Student: What is the target?

Tutor: It is the UPF0235 protein HN682_03130, or possibly one domain of it. The site consists of strand residues and neighbouring loops.

Student: Here is the target sequence: MDIRSFFVNDCIKIVVKPNAPKTEVVGWDENKKALRVAVNAVPDKDKANNKLVKFISKQIGENVEIISGSKSREKLIKIKE

And the starting 92-residue minibinder: DEGGPLEIEAELKVEIDKEKKRVVLTLEIRIRNSRGEEFIVEITMFKDSKGKLIIVIGYLRGEPTPAHKKIIARYIEFLKRLHEKLMALLNQ

Backbone model:
């Protein structure tokens, strides 16, 4: 799945499901206009957030950061300059 | 068709990161017309690392009408003023 088309102004909304057996894109949530991503990490914010950032960065080939929702399952992620 | 009165509900979330000197405003606006049709939009506002103001608009439900766009523009101006005030407080 090419997720680059879901970015708007270099940002993408992500809904995270921690405690997954594998880190992967699960699908698109049309109601939230958000990409659902399962993350193989305990629901510790630092560990899950770090894995999410690395995963998204690898998917698009660019560095990203969490702008909003660091402690929430709903996050806004932006491509870094 | 915007012939009747509009009901507007708004919810604001504020996130402040003192380490990065960053304020993120997220406003969800729900607009319902007289026929019960709902339009939902989410506006996120923050400054990037170069100081450029970034505004992200997510249309969660419905298609924006001209009346919706006028309401969004007024809320964006409100959010800009609030963002400026909060940044000034954060930088003191």
């Amino acid at each position: 799945m090419d997720i680059r088309s879901f970015f708007v102004n270099d940002c993408i909304k992500i809904v995270v499901k921690p405690n997954a057996p594998k880190t992967e894109v699960v699908g698109w949530d049309e109601n939230k206009k958000a990409l659902r991503v399962a993350v193989n990490a305990v629901p510790d914010k630092d560990k899950a957030n770090n894995k999410l950032v690395k995963f998204i960065s690898k998917q698009i080939g660019e560095n990203v950061e969490i702008i909003s929702g660091s402690k929430s399952r709903e996050k806004l992620i932006k491509i870094k300059e | 068709d915007e012939g009747g009165p509009l009901e507007i509900e708004a919810e604001l979330k504020v996130e402040i990161d003192k380490e990065k000197k960053r304020v993120v405003l997220t406003l969800e606006i729900r607009i319902r017309n007289s026929r019960g049709e709902e339009f939902i939009v989410e506006i996120t506002m923050f400054k990037d690392s170069k100081g450029k103001l970034i505004i992200v608009i997510g249309y969660l439900r419905g298609e924006p009408t001209p009346a919706h766009k006028k309401i969004i523009a007024r809320y964006i101006e409100f959010l800009k003023r609030l963002h400026e005030k909060l940044m000034a407080l954060l930088n003191q």

How do they meet?

Tutor: The binder's strands lie against target C11, I67 and L76, with charged target residues such as K13, K33, E65 and E81 around them. All structures and binding effects here come from computation, not measurement. Each round makes swaps in the binder and compares the result with the parent sequence, the best design so far.

Student: Are E15K and S49A neutral as far as binding goes?

Tutor: No, they're predicted to be very detrimental. In the parent, strand residue E15 hydrogen-bonds to target S68 and the G69 backbone, and loop residue S49 to target E81. Neither lysine nor alanine can play the same bonding role, but the variant has no reliable placement to confirm a cause.

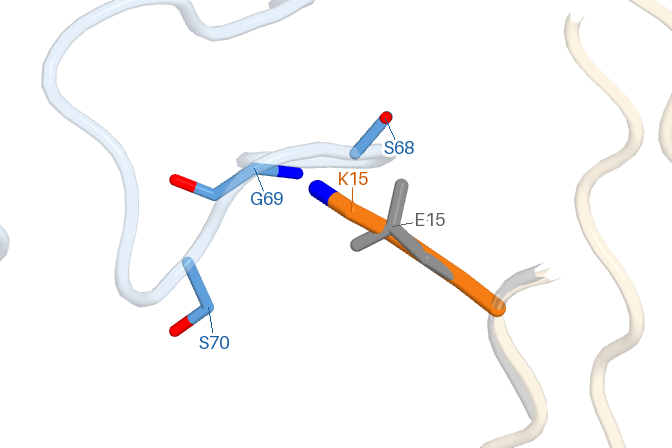
E15K, overlaid on the parent's pose near target S68, G69 and S70, with the old side chain gray, the new one orange and target residues blue. Only one of the repeated predictions is pictured each time, with dashes for its possible hydrogen bonds; the text counts only contacts that most of the models share.

Student: Verdict on E15Y with K50Q?

Tutor: Strongly detrimental, by prediction. Tyrosine still rests on target S68 but loses both of glutamate's hydrogen bonds, and loop residue 50 now only grazes target E81. Binder V24 gains target S68, while T44 loses target L76. The weakened polar contacts may be responsible.

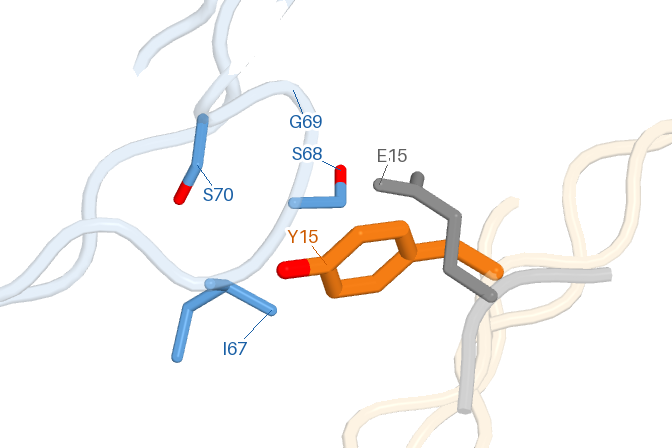
E15Y beside target I67, S68, G69 and S70.

Student: Does binding get worse or better with E15Q and D48N?

Tutor: Much worse, the prediction says, and no dependable pose emerges. Asparagine should relieve the repulsion between strand residue D48 and target E81, so perhaps the cost lies at 15, where glutamine is a weaker hydrogen-bond acceptor than glutamate.

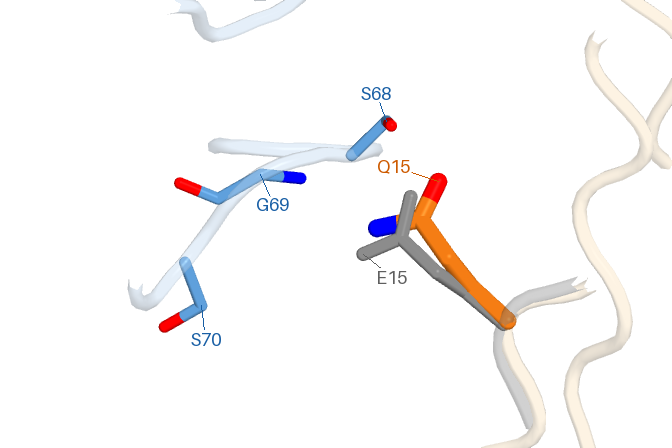
E15Q, overlaid on the parent's pose near target S68, G69 and S70.

Student: Are F46M and I55S neutral?

Tutor: No, they're computed to be very harmful, leaving the docking uncertain. In the parent, F46 spreads its ring over target C11, I67 and K78, while I55 bonds through its backbone to target N9. Methionine lacks that flat face, and serine favors strands less than isoleucine, so either could matter.

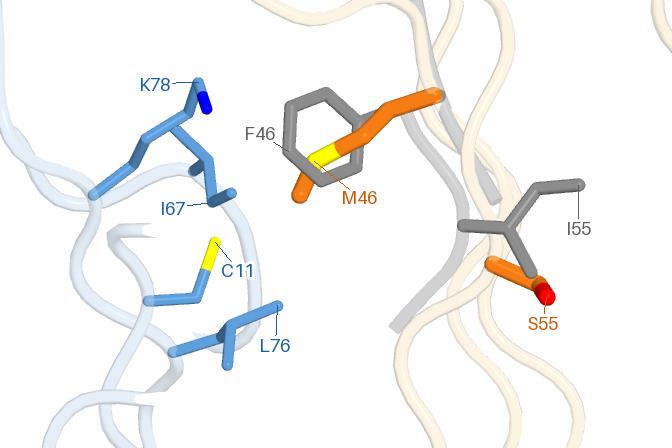
F46M and I55S, with target C11, I67, L76 and K78.

Student: Verdict on T44V with L60M?

Tutor: A large predicted loss, with no trustworthy pose. The parent's strand residues T44 and L60 lean on target L76 and K33 respectively. Both swaps look mild, and those contacts don't explain the drop.

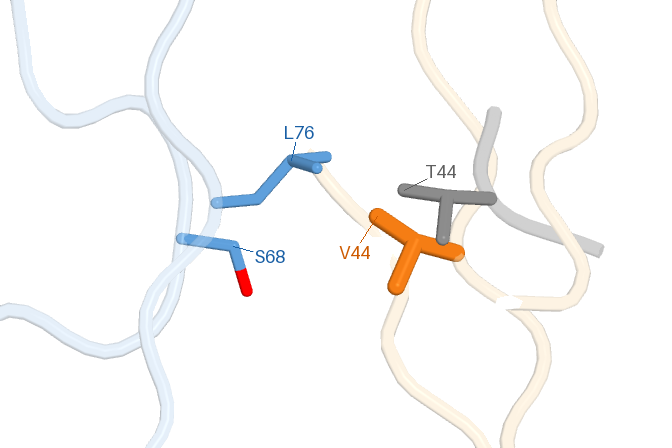
T44V near target S68 and L76.

Student: Worse or better with K50R and G58S?

Tutor: Better, by prediction, so both enter the parent sequence. Arginine keeps lysine's contact with target E81 and its complementary charge. Serine brushes target K33, where glycine had no steady contact, and may also steady the fourth strand. Neither swap can claim the gain alone.

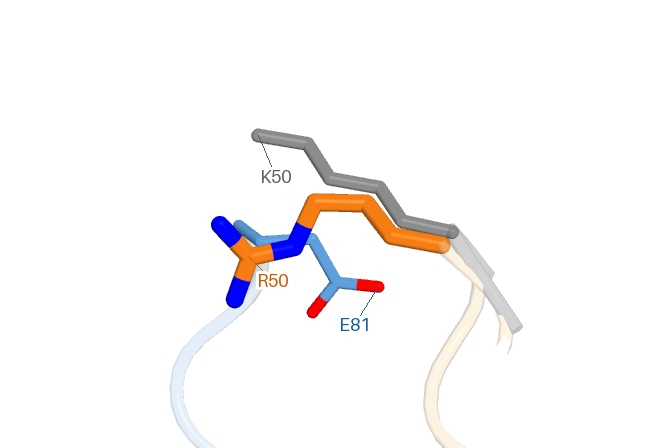
K50R beside target E81.

Student: Is R50D with V56A a neutral change?

Tutor: No, it's predicted to be severely detrimental, and the binder finds no convincing position. Aspartate would put another negative charge near target E81, while alanine would shrink the strand side chain covering target C11. Both are plausible costs.

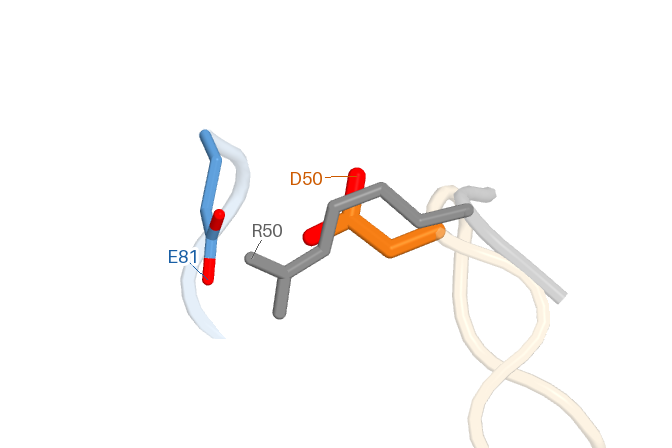
R50D with target E81.

Student: Verdict on F46Y with R50V?

Tutor: Far worse in the model, with the pose unresolved. Tyrosine adds a hydroxyl where F46 meets a largely nonpolar patch around target C11 and I67. Valine gives up arginine's reach and charge beside target E81. Either might be at fault.

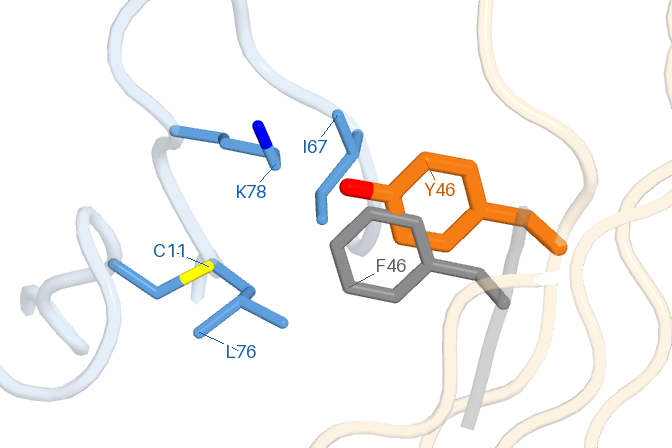
F46Y among target C11, I67, L76 and K78.

Student: Does binding get worse or better with S58A and L60E?

Tutor: Worse, the prediction says. Alanine skims target K33 just as serine does. E60 forms a salt bridge with target K13 but gives up leucine's contact with K33. The new charge pair may not repay that lost packing.

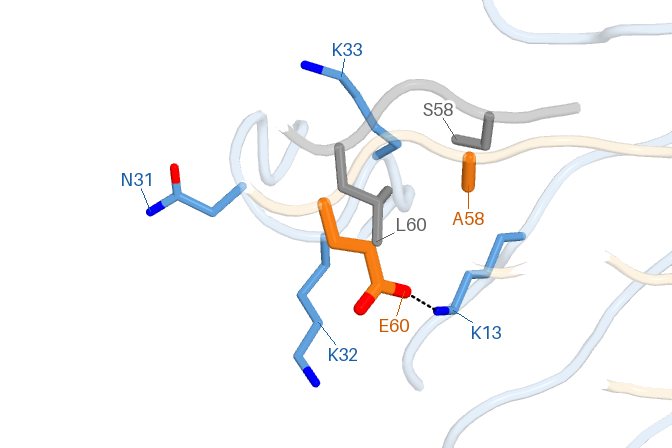
L60E and S58A near target K13, N31, K32 and K33.

Student: Are S58T and Y59F neutral?

Tutor: Yes, about neutral by prediction, so the parent stays. Threonine sits more fully against target K33, either ring at 59 only grazes it, and binder L60 gains target K32. The extra contact brings no evident benefit.

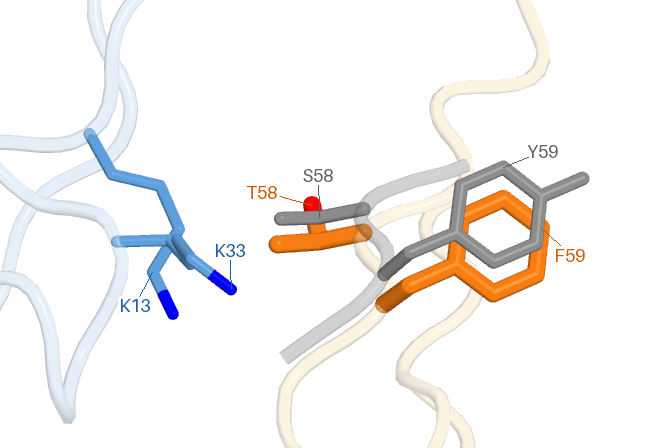
S58T and Y59F near target K13 and K33.

Student: Verdict on T44I with K69L?

Tutor: Predicted to be beneficial, and both are carried forward. Isoleucine keeps the contact with target L76 and offers it more hydrocarbon than threonine does. Binder F46 now reaches target L76 too, V24 reaches S68, and L60 reaches K32. This suggests a snugger fit, though helix position 69, with no steady target contact before or after, could help indirectly.

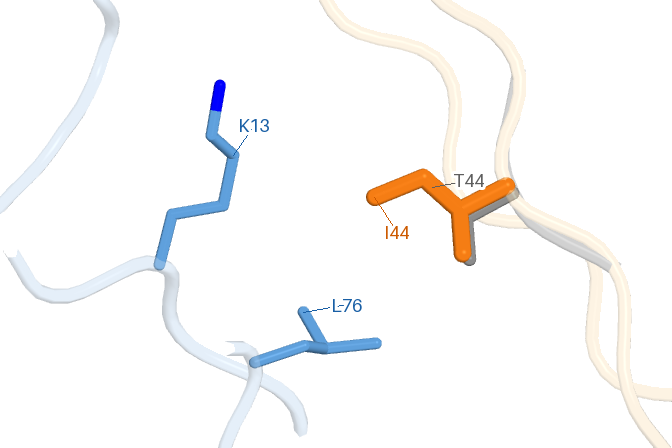
T44I beside target K13 and L76.

Student: Worse or better with G4N and S49K?

Tutor: Neither, by prediction, and the parent is unchanged. Loop position 4 makes no lasting target contact either way. K49 loses serine's hydrogen bond to target E81 and sits near the like-charged target K80, so that bond seems dispensable.

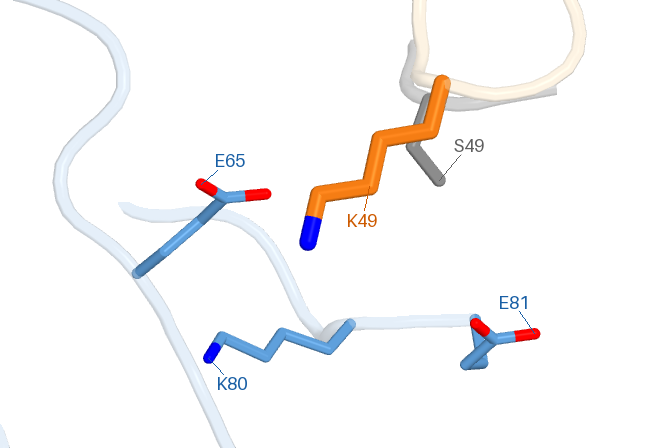
S49K near target E65, K80 and E81.

Student: Are E15H and F46M neutral?

Tutor: No, a large loss is predicted, without a credible pose. Histidine removes the carboxylate that bonds to the target G69 backbone, and methionine removes a ring now spanning target C11, I67, L76 and K78. Both positions have featured in earlier losses, but never alone.

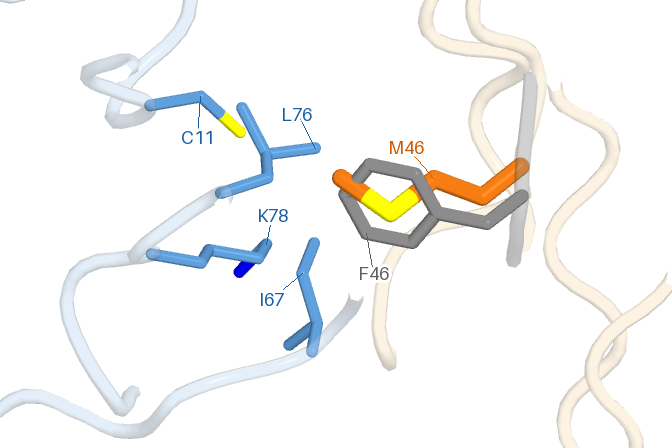
F46M among target C11, I67, L76 and K78.

Student: Verdict on S49K with A67R?

Tutor: Neutral in the model, so neither is kept. This time K49 rests against target E81 in place of serine's hydrogen bond, and helix position 67 has no steady target contact in either form. Lysine again appears tolerable at 49.

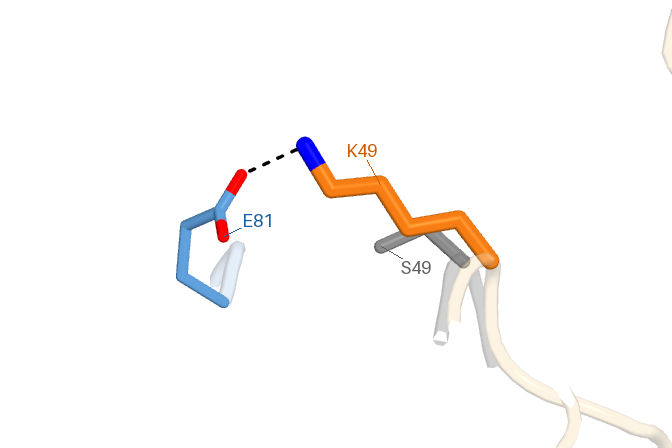
S49K beside target E81.

Student: Does binding get worse or better with E42K and R50L?

Tutor: Much worse, by prediction. Strand residue 42 trades its salt bridge with target K13 for repulsion, although it finds target E74. L50 scarcely reaches target E81, and binder D48 and S49 lose E81 too. New contacts from binder D48 to target K78 and S58 to K13 apparently don't compensate.

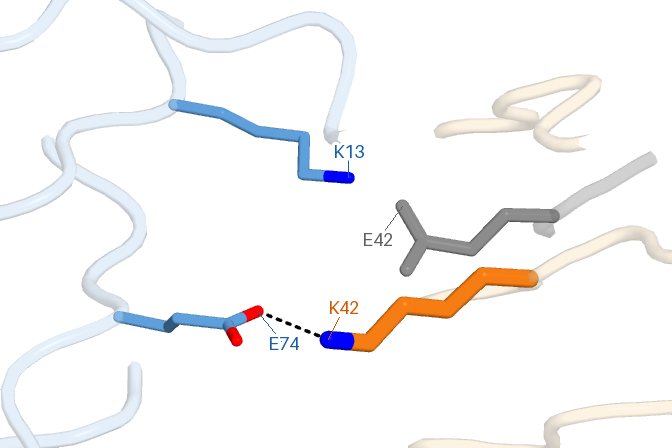
E42K near target K13 and E74.

Student: Are I44L and Y59E neutral?

Tutor: No, they're computed to be strongly detrimental. Leucine still meets target L76. Residue 59 goes from grazing target K33 to a salt bridge with K13, to which S58 adds a backbone hydrogen bond. But binder R22 loses its bond to the target I66 backbone, V24 loses S68 and L60 loses K32. Either swap may shift the fit.

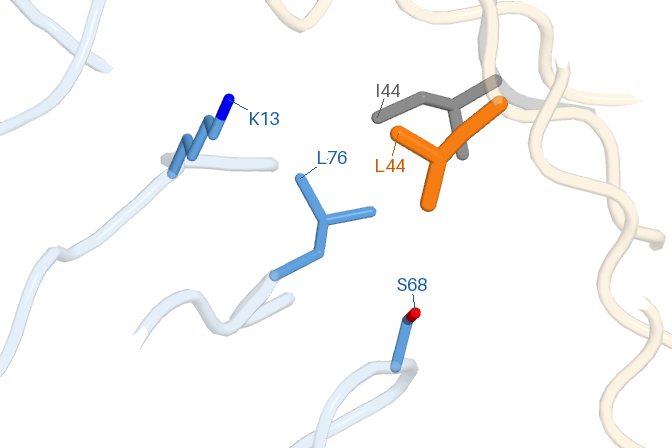
I44L near target K13, S68 and L76.

Student: Verdict on S49P with L60M?

Tutor: A steep predicted decline. Proline loses the bond to target E81 and may distort the loop, while methionine leaves target K32 and K33 and just brushes N31. Binder V56, S58 and Y59 gain contacts, but R22, V24 and D48 lose some, suggesting a less favorable seating.

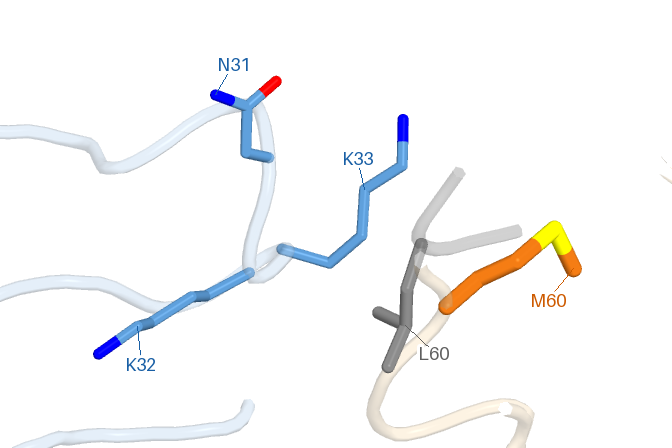
L60M near target N31, K32 and K33.

Student: Worse or better with V24A and I44V?

Tutor: Far worse, the model says. Valine at 24 covers target I67 and S68, whereas alanine hardly reaches I67. V44 still touches target L76, but binder F46 no longer does, and I55 loses its backbone bond to target N9. Shrinking both strand side chains probably loosens the packing.

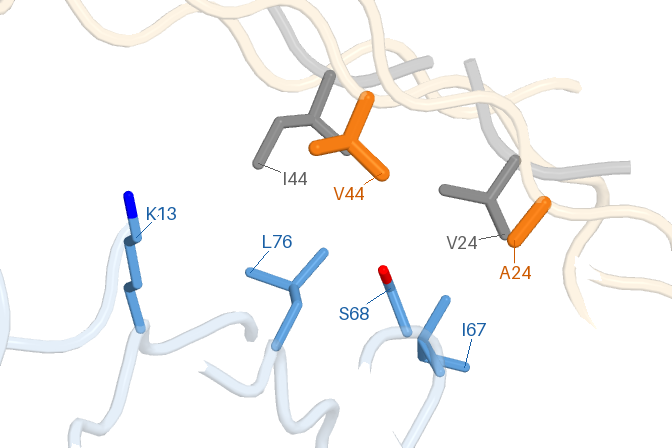
V24A and I44V near target K13, I67, S68 and L76.

Student: Which design is best overall?

Tutor: The one carrying T44I, K50R, G58S and K69L, predicted to bind far better than the start, with a confidently modelled interface: DEGGPLEIEAELKVEIDKEKKRVVLTLEIRIRNSRGEEFIVEIIMFKDSRGKLIIVISYLRGEPTPAHLKIIARYIEFLKRLHEKLMALLNQ

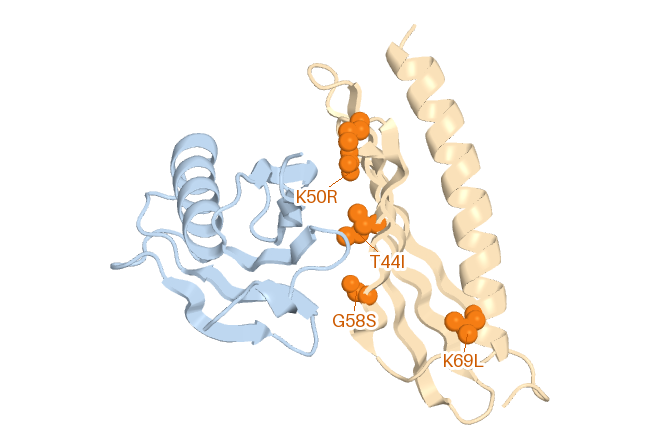
The final complex, with the target pale blue, the binder pale orange and side chains that differ from the start as orange spheres.

Student: So what does this target want from a binder?

Tutor: The predictions favor a well-filled nonpolar centre: binder V24, I44, F46 and V56 over target C11, I67 and L76. Around it they favor E15 bonding to the target G69 backbone, E42 paired with target K13, a long positive residue at 50 beside target E81, and L60 against target K32 and K33. Serine or threonine suits 58. Binder K20 and R22, which pair with target E65, go untested, as does the need for the backbone bond from 55 to target N9.

They disfavor designs that shrink the central side chains, replace E15 or F46, reverse the charge at 42 or remove it at 50, or gain a salt bridge at the expense of packing. Since every round pairs two swaps, each preference at a single position remains an inference.